# A helical minibinder against a Morella rubra TF-B3 domain-containing protein

The surface this binder covers combines a patch of leucine, phenylalanine and methionine side chains with polar loops and a positively charged edge. It belongs to a TF-B3 domain-containing protein from Morella rubra, and the binder lays two helices, joined by a loop, across it.

The target sequence: MAEAVNMNLAWGATEKVAGLADNRIYSLGLGHQCPRCLDTPNVKSGPEYLLLEKKLCDNDITESHGIYIRKEDEPKVPKANFPFFDESMQLKAMQFHRGDKYYLRGKGWKKFAREKMLDIGDTVKIFALRCQSCEEIRGCMIKAYKKVNALTFDVHG

The starting binder: NEREERLRRLRARYAFLQRVLAELRGYLAEDPEGEDDRENHRFAQELFQETQAAANRVRALIRRLQQ

Nothing here is measured: the structures are predicted, and the effect of each replacement is inferred from the modelled interface. Each design is compared with the parent sequence, the best one so far, and its replacements are kept only if it improves on that parent. Residues are the binder's unless marked as the target's.

## The charged edge and the helix faces

D37, in the second helix, forms a salt bridge with target K107. Suppose D37Q were present: would the predicted binding be poorer? Yes, far poorer. The model finds no reliable placement for the binder. Glutamine can hydrogen bond but has no charge, which suggests that this basic edge needs an acidic partner.

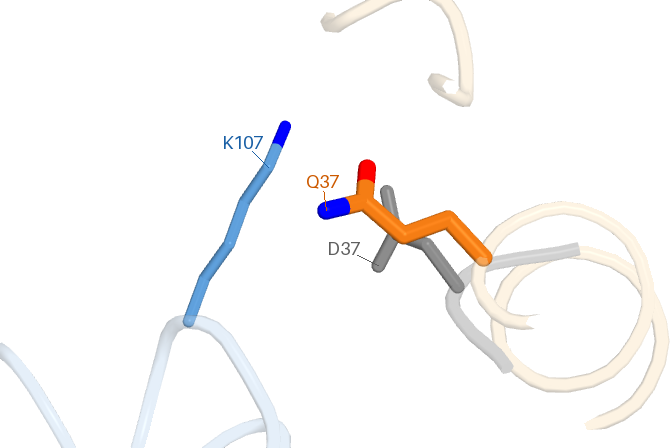
D37Q overlaid on the parent's pose near target K107, with the old side chain gray, the new one orange and target residues blue. Here and below, any dashes link polar atoms that lie close in one sampled model; the text goes by what most predictions agree on, which may be fewer bonds.

R13 hydrogen bonds to target S27 and N42, E23 rests on target L91, Y27 on target A93 and K107, and L47 on target P83 and L91. Could R13M+E23R+Y27I+L47A weaken the interaction? Yes, it is predicted to weaken it greatly. No dependable complex emerges, and with so many contacts altered, no single replacement can be blamed.

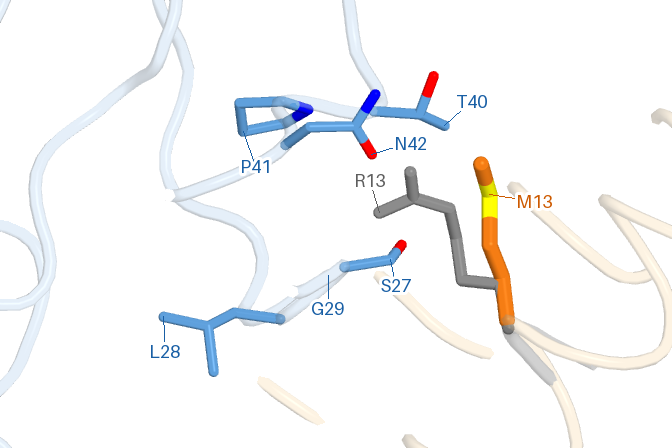
R13M overlaid on the parent's pose near target S27, T40 and N42.

V58, late in the second helix, has no consistent contact. How does V58Y compare: better, worse or equivalent? Better, by prediction, and it joins the parent sequence. The binder repositions, R13 leaves target T40, and the tyrosine only grazes target P41. So faint a contact does not explain the gain.

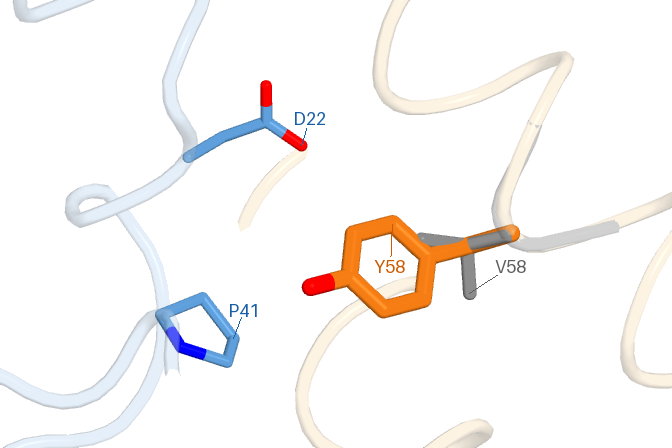
V58Y near target D22 and P41, with the old binder overlaid on the new pose.

R13 now lies against target P41 and N40 against target Q95, while E39 and Y58 brush target H97 and P41 respectively. Should R13Q+E39H+N40S+Y58P count as a downgrade? Yes, a predicted downgrade. Q13, H39 and S40 make only glancing contacts and P58 no steady one. In the altered pose Y27 gains contacts, but E33 loses its salt bridge to target K107. Proline may also disturb the helix.

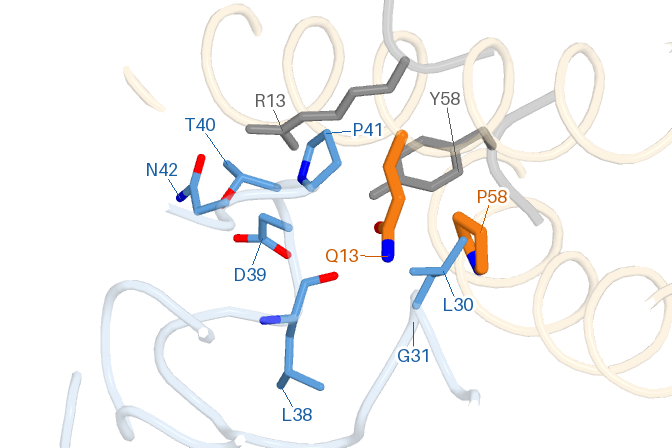
R13Q and Y58P near target D39, T40 and P41.

## The hydrophobic patch and its rim

F16 sits against target F85 and M89, and L47 is the leucine we met at target P83. With F16A+L47F, would we expect a poorer binder? Yes, much poorer. The model cannot settle on a complex. Removing one ring may leave a hollow, and adding another may crowd the patch, but the two effects are not separated.

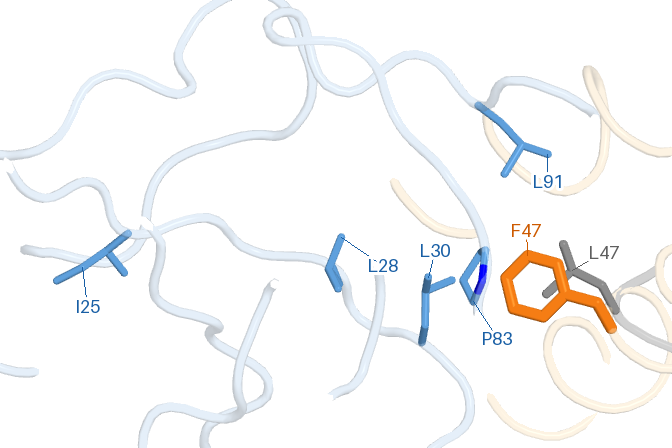
L47F near target L28, L30, P83 and L91.

E23, in the first helix, leans on target L91. Could E23N weaken the interaction? Yes, severely, the prediction says. No credible binding arrangement remains. Asparagine is shorter and uncharged, but the old contact alone does not explain so large a loss on this parent.

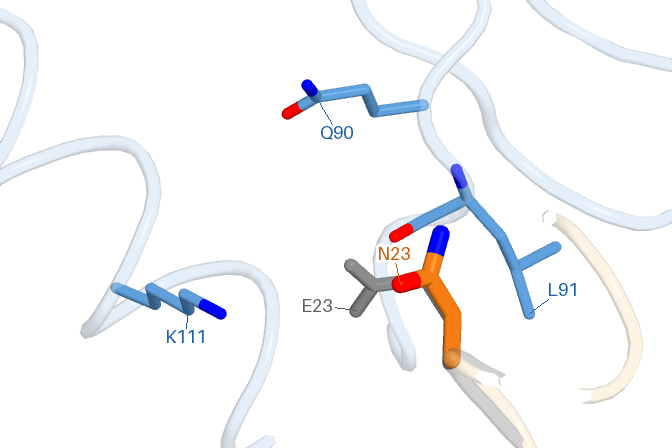
E23N overlaid on the parent's pose near target Q90, L91 and K111.

R13 still rests on target P41. Is R13K better, worse or equivalent? Equivalent in the model. Lysine lies along target T40 and P41 and hydrogen bonds to target N42, while a change in pose brings V20 onto target L30. One long, basic side chain apparently substitutes for another.

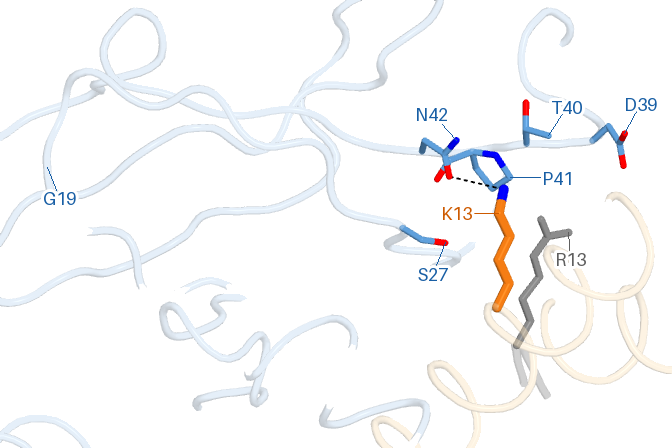
R13K near target T40, P41 and N42.

Neither A44 nor A54, both in the second helix, has a steady contact. Is A44Q+A54N a downgrade from the parent sequence? No, a predicted upgrade, and both are kept. Q44 reaches target A93, and N54 hydrogen bonds to target Q33 and the backbone of target G29. The binder resettles, with E23 and Y27 bonding to the target L91 backbone, although E33 leaves target K107 and L47 leaves target L91. The longer side chains probably span gaps that alanine cannot.

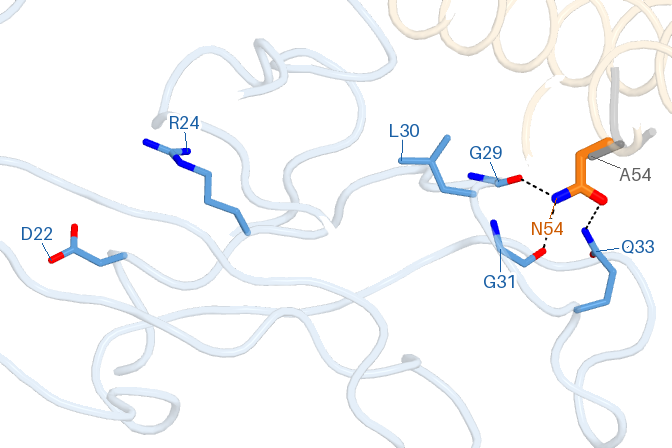
A54N near target G29, L30 and Q33.

F16 covers target L28, F85 and M89, E30 pairs with target K107, E39 hydrogen bonds to target H97, and Y58 skims target D39. Suppose we have F16P+E30R+E39R+Y58R: is the predicted binding poorer? Yes, by a wide margin. All four new residues make only marginal contact in a displaced pose. Proline likely disrupts the first helix as well as removing the ring, and R30 brings positive charge toward a lysine.

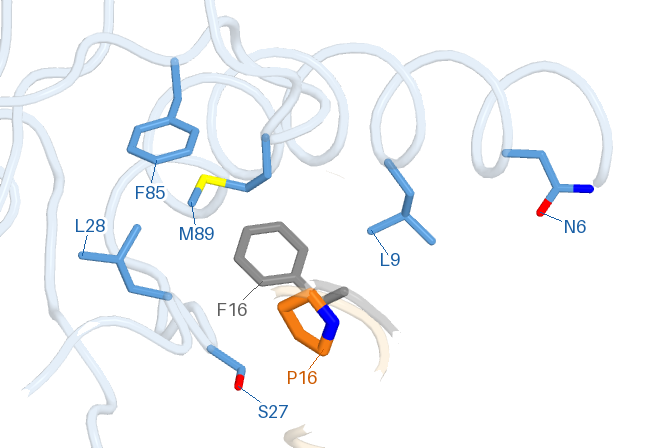
F16P near target L28, F85 and M89.

R13 hydrogen bonds to target S27, Q44 meets target A93, L47 meets target P83, and L61 has no regular partner. Could R13K+Q44L+L47G+L61N weaken the interaction? Yes, a large weakening is predicted. L44 keeps its contact, but K13 and G47 hardly reach the target, and N40 loses a hydrogen bond to the target A93 backbone. Since R13K was tolerated earlier, glycine, which has no side chain and destabilizes helices, is a likelier suspect.

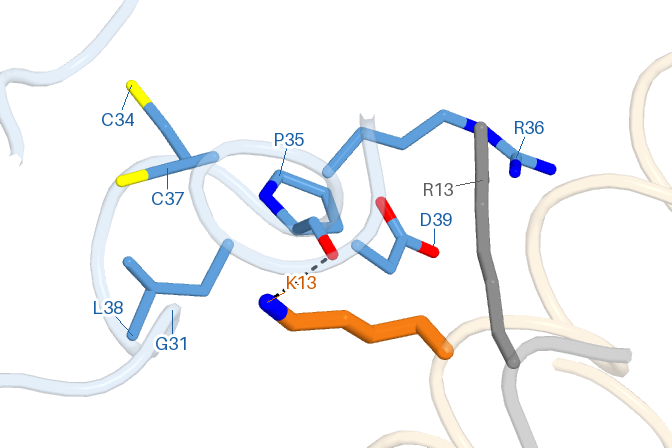
R13K near target G31, L38 and D39.

R8 has no steady contact, while L17 lies against target G29 and L30. How should we rate R8E+L17I? As equivalent, by prediction. Neither new residue holds onto the target, and F16 slips off target L28. These first-helix contacts seem dispensable.

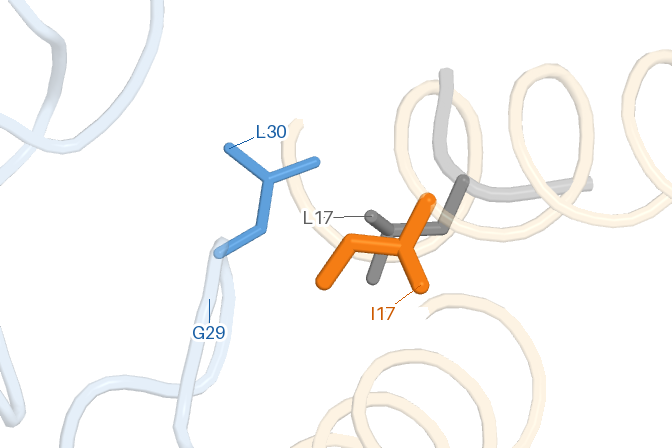
L17I near target G29 and L30.

## The target's central strands and flanking loops

Y27 hydrogen bonds to the target L91 backbone and lies among target K92, A93, K107 and G108. N40 bonds to the target A93 backbone, Q44 touches that same alanine, and F43 covers target N81, F82 and P83. Would Y27L+N40W+F43Y+Q44F be a downgrade? Yes, a steep one in the model. W40 and F44 find packing partners, but the binder moves, L27 and Y43 keep only light contact, and the backbone hydrogen bonds from positions 27 and 40 are gone. Extra bulk seems a poor exchange for that fit.

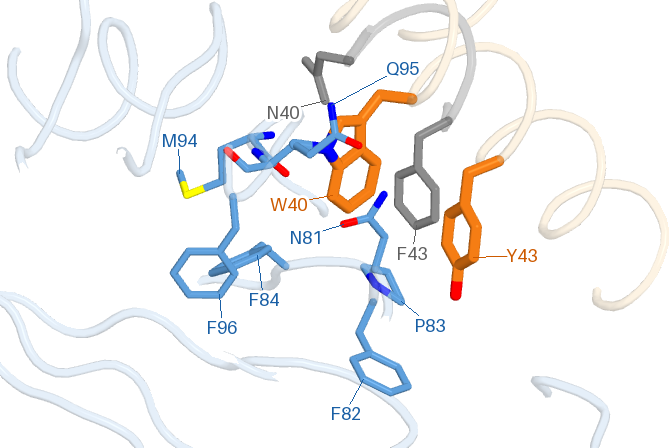
N40W and F43Y near target F82, P83, M94 and Q95.

A12 touches target V5, D31 grazes target K107, F43 holds its loop contacts, and R57 forms a salt bridge with target D39. Would A12V+D31S+F43W+R57Y make a poorer binder? Yes, it is predicted to. V12 meets target A10, S31 changes little, and Y57 loses the bridge. W43 extends to target Q95, while N40 loses its hold on target A93 and Q95, so the larger ring may be displacing its neighbor.

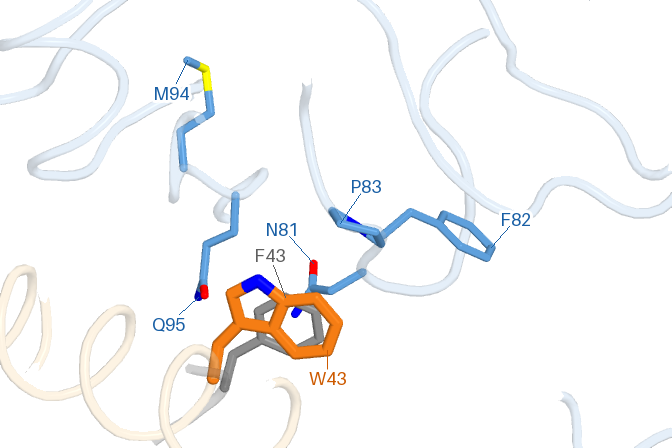
F43W near target N81, F82, P83 and Q95.

Y27 spans target L91 to A93 and the region around target K107, which D31 skims. L47 touches target P83, and L61 is free. Could Y27R+D31V+L47V+L61I weaken the interaction? Yes, it is expected to weaken it sharply. The model gives no trustworthy complex. Trading a broad ring for a positive charge beside lysines is one plausible cause.

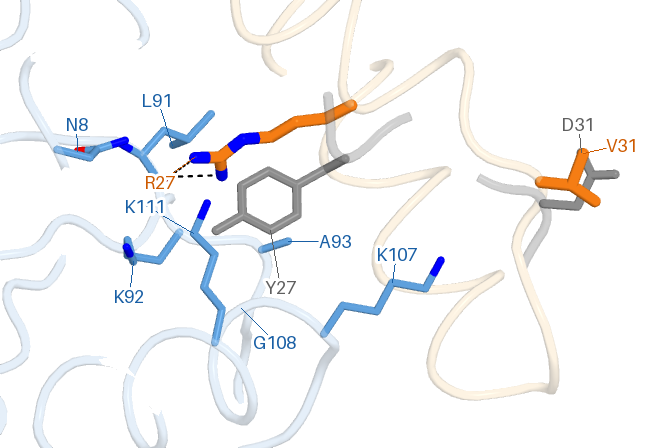
Y27R and D31V near target L91, A93, K107 and K111.

R8 remains unengaged, and R57 pairs with target D39. Is R8F+R57N better, worse or equivalent? Equivalent, as modelled. F8 finds target W11, N57 loses the salt bridge, and Y27 gives up its bond to the target L91 backbone. Either the bridge matters little or the new packing offsets it.

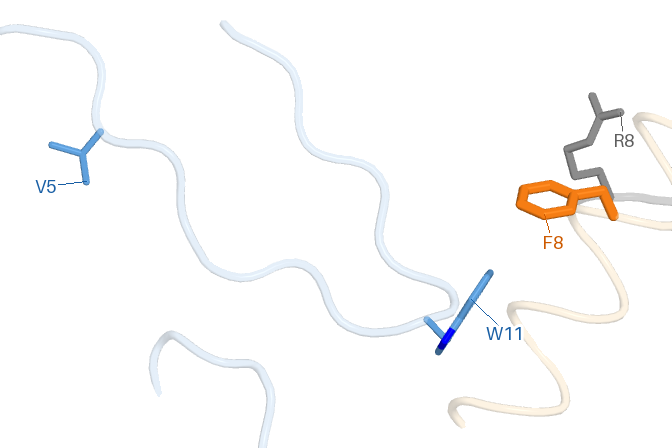
R8F near target V5 and W11.

## Around target L91 and the far end of the second helix

E23 touches target Q90 and bonds to the target L91 backbone, while N54 bonds to target G29 and Q33. Should we consider E23I+N54T a downgrade? No, a predicted lateral move. I23 rests on target L91, and T54 only brushes the target G29 loop. Several hydrogen bonds vanish, but L47 regains target L91, so nonpolar packing may compensate.

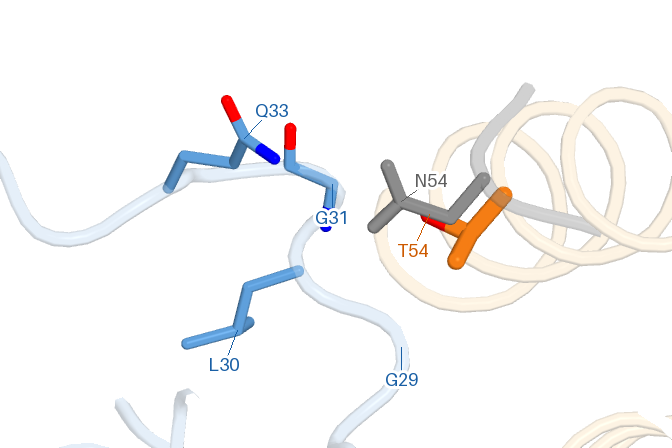
N54T near target G29, L30, G31 and Q33.

E23 and N54 have those same bonds, H41 has no steady partner, and E50 grazes target G31. Suppose E23N+H41D+E50V+N54L were present: would the predicted binding be poorer? No, better, and all four enter the parent sequence. In a new pose, D41 forms a salt bridge with target K107, L54 lies against target W11, and V50 just reaches it. N23 hydrogen bonds to target Q90 and touches target L91. Added acid and nonpolar cover plausibly help, though none is isolated. E23N was very damaging alone on an earlier parent, so its effect appears to depend on context.

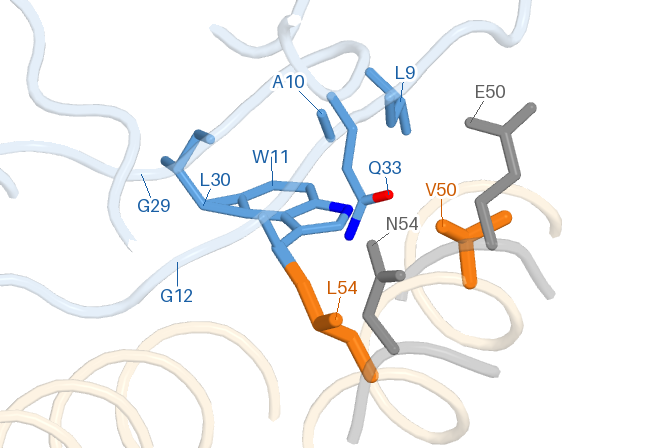
N54L and E50V near target A10, W11 and L30.

L24 rests against target L91. Could L24A weaken the interaction? Unlikely; the prediction stays similar. Alanine scarcely reaches that leucine, and as the binder adjusts, Y27 leaves it too, while F43 gains target Q95. The wider interface seems able to absorb the loss.

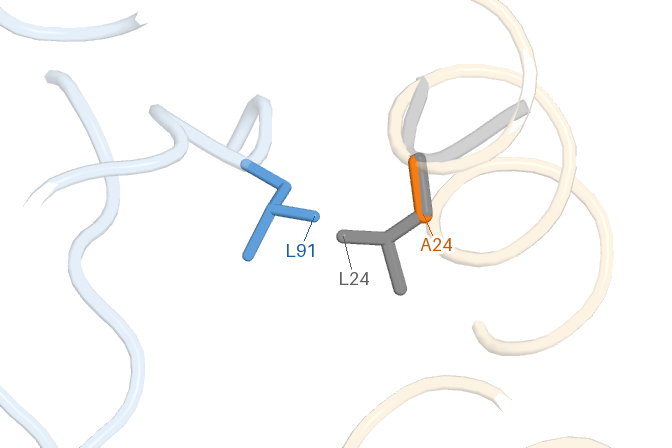
L24A near target L91, with the old binder overlaid on the new pose.

N23 bonds to target Q90, E30 and D37 form salt bridges with target K111 and K110 respectively, and L54 covers target W11. What of N23F+E30M+D37K+L54Y: better, worse or equivalent? Far worse, by prediction. No convincing complex forms. Removing two acids and adding a lysine at the basic edge is a likely cause, in keeping with D37Q, though the new rings may also crowd the interface.

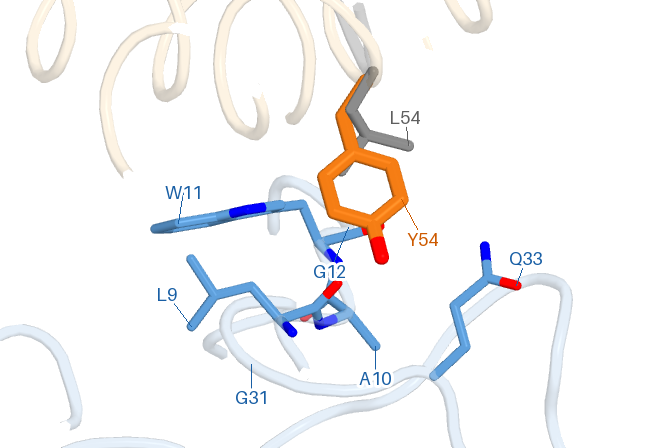
L54Y overlaid on the parent's pose near target A10, W11 and Q33.

## What this surface asks of a binder

The best design carries E23N+H41D+A44Q+E50V+A54L+V58Y relative to the start. It is predicted to bind far better, with a confidently modelled interface.

Its sequence: NEREERLRRLRARYAFLQRVLANLRGYLAEDPEGEDDRENDRFQQELFQVTQALANRYRALIRRLQQ

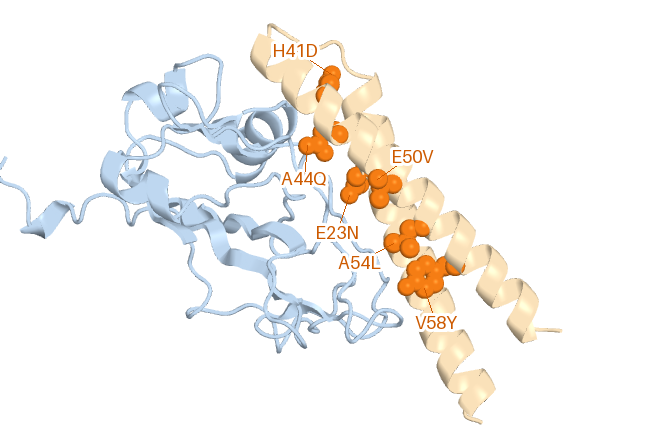
The final complex, with the target pale blue, the binder pale orange and side chains that differ from the start as orange spheres.

The predictions favor acidic side chains facing target R105, K107, K110 and K111, supplied by E30, E33, D36, D37 and D41. Only position 37 is tested alone, and there a neutral amide is not enough.

They also favor aromatic cover: F16 over target F85 and M89, Y27 between target L91 and K111, and F43 over target N81 and F82. N40 supplies a compact hydrogen-bonding group at the target A93 backbone, with Q44 alongside, and L54 provides nonpolar contact with target W11. Every design that replaces F16, Y27, N40, F43 or L47 fares worse, though always with other replacements present, and L47 is not among the final contacts.

Positions 8, 17, 24 and 57 look more forgiving, position 13 can accept lysine, and position 23 depends on its surroundings. The predictions argue against positive charge near the target's lysines, proline or glycine within the helices, and larger rings at positions 40 and 43.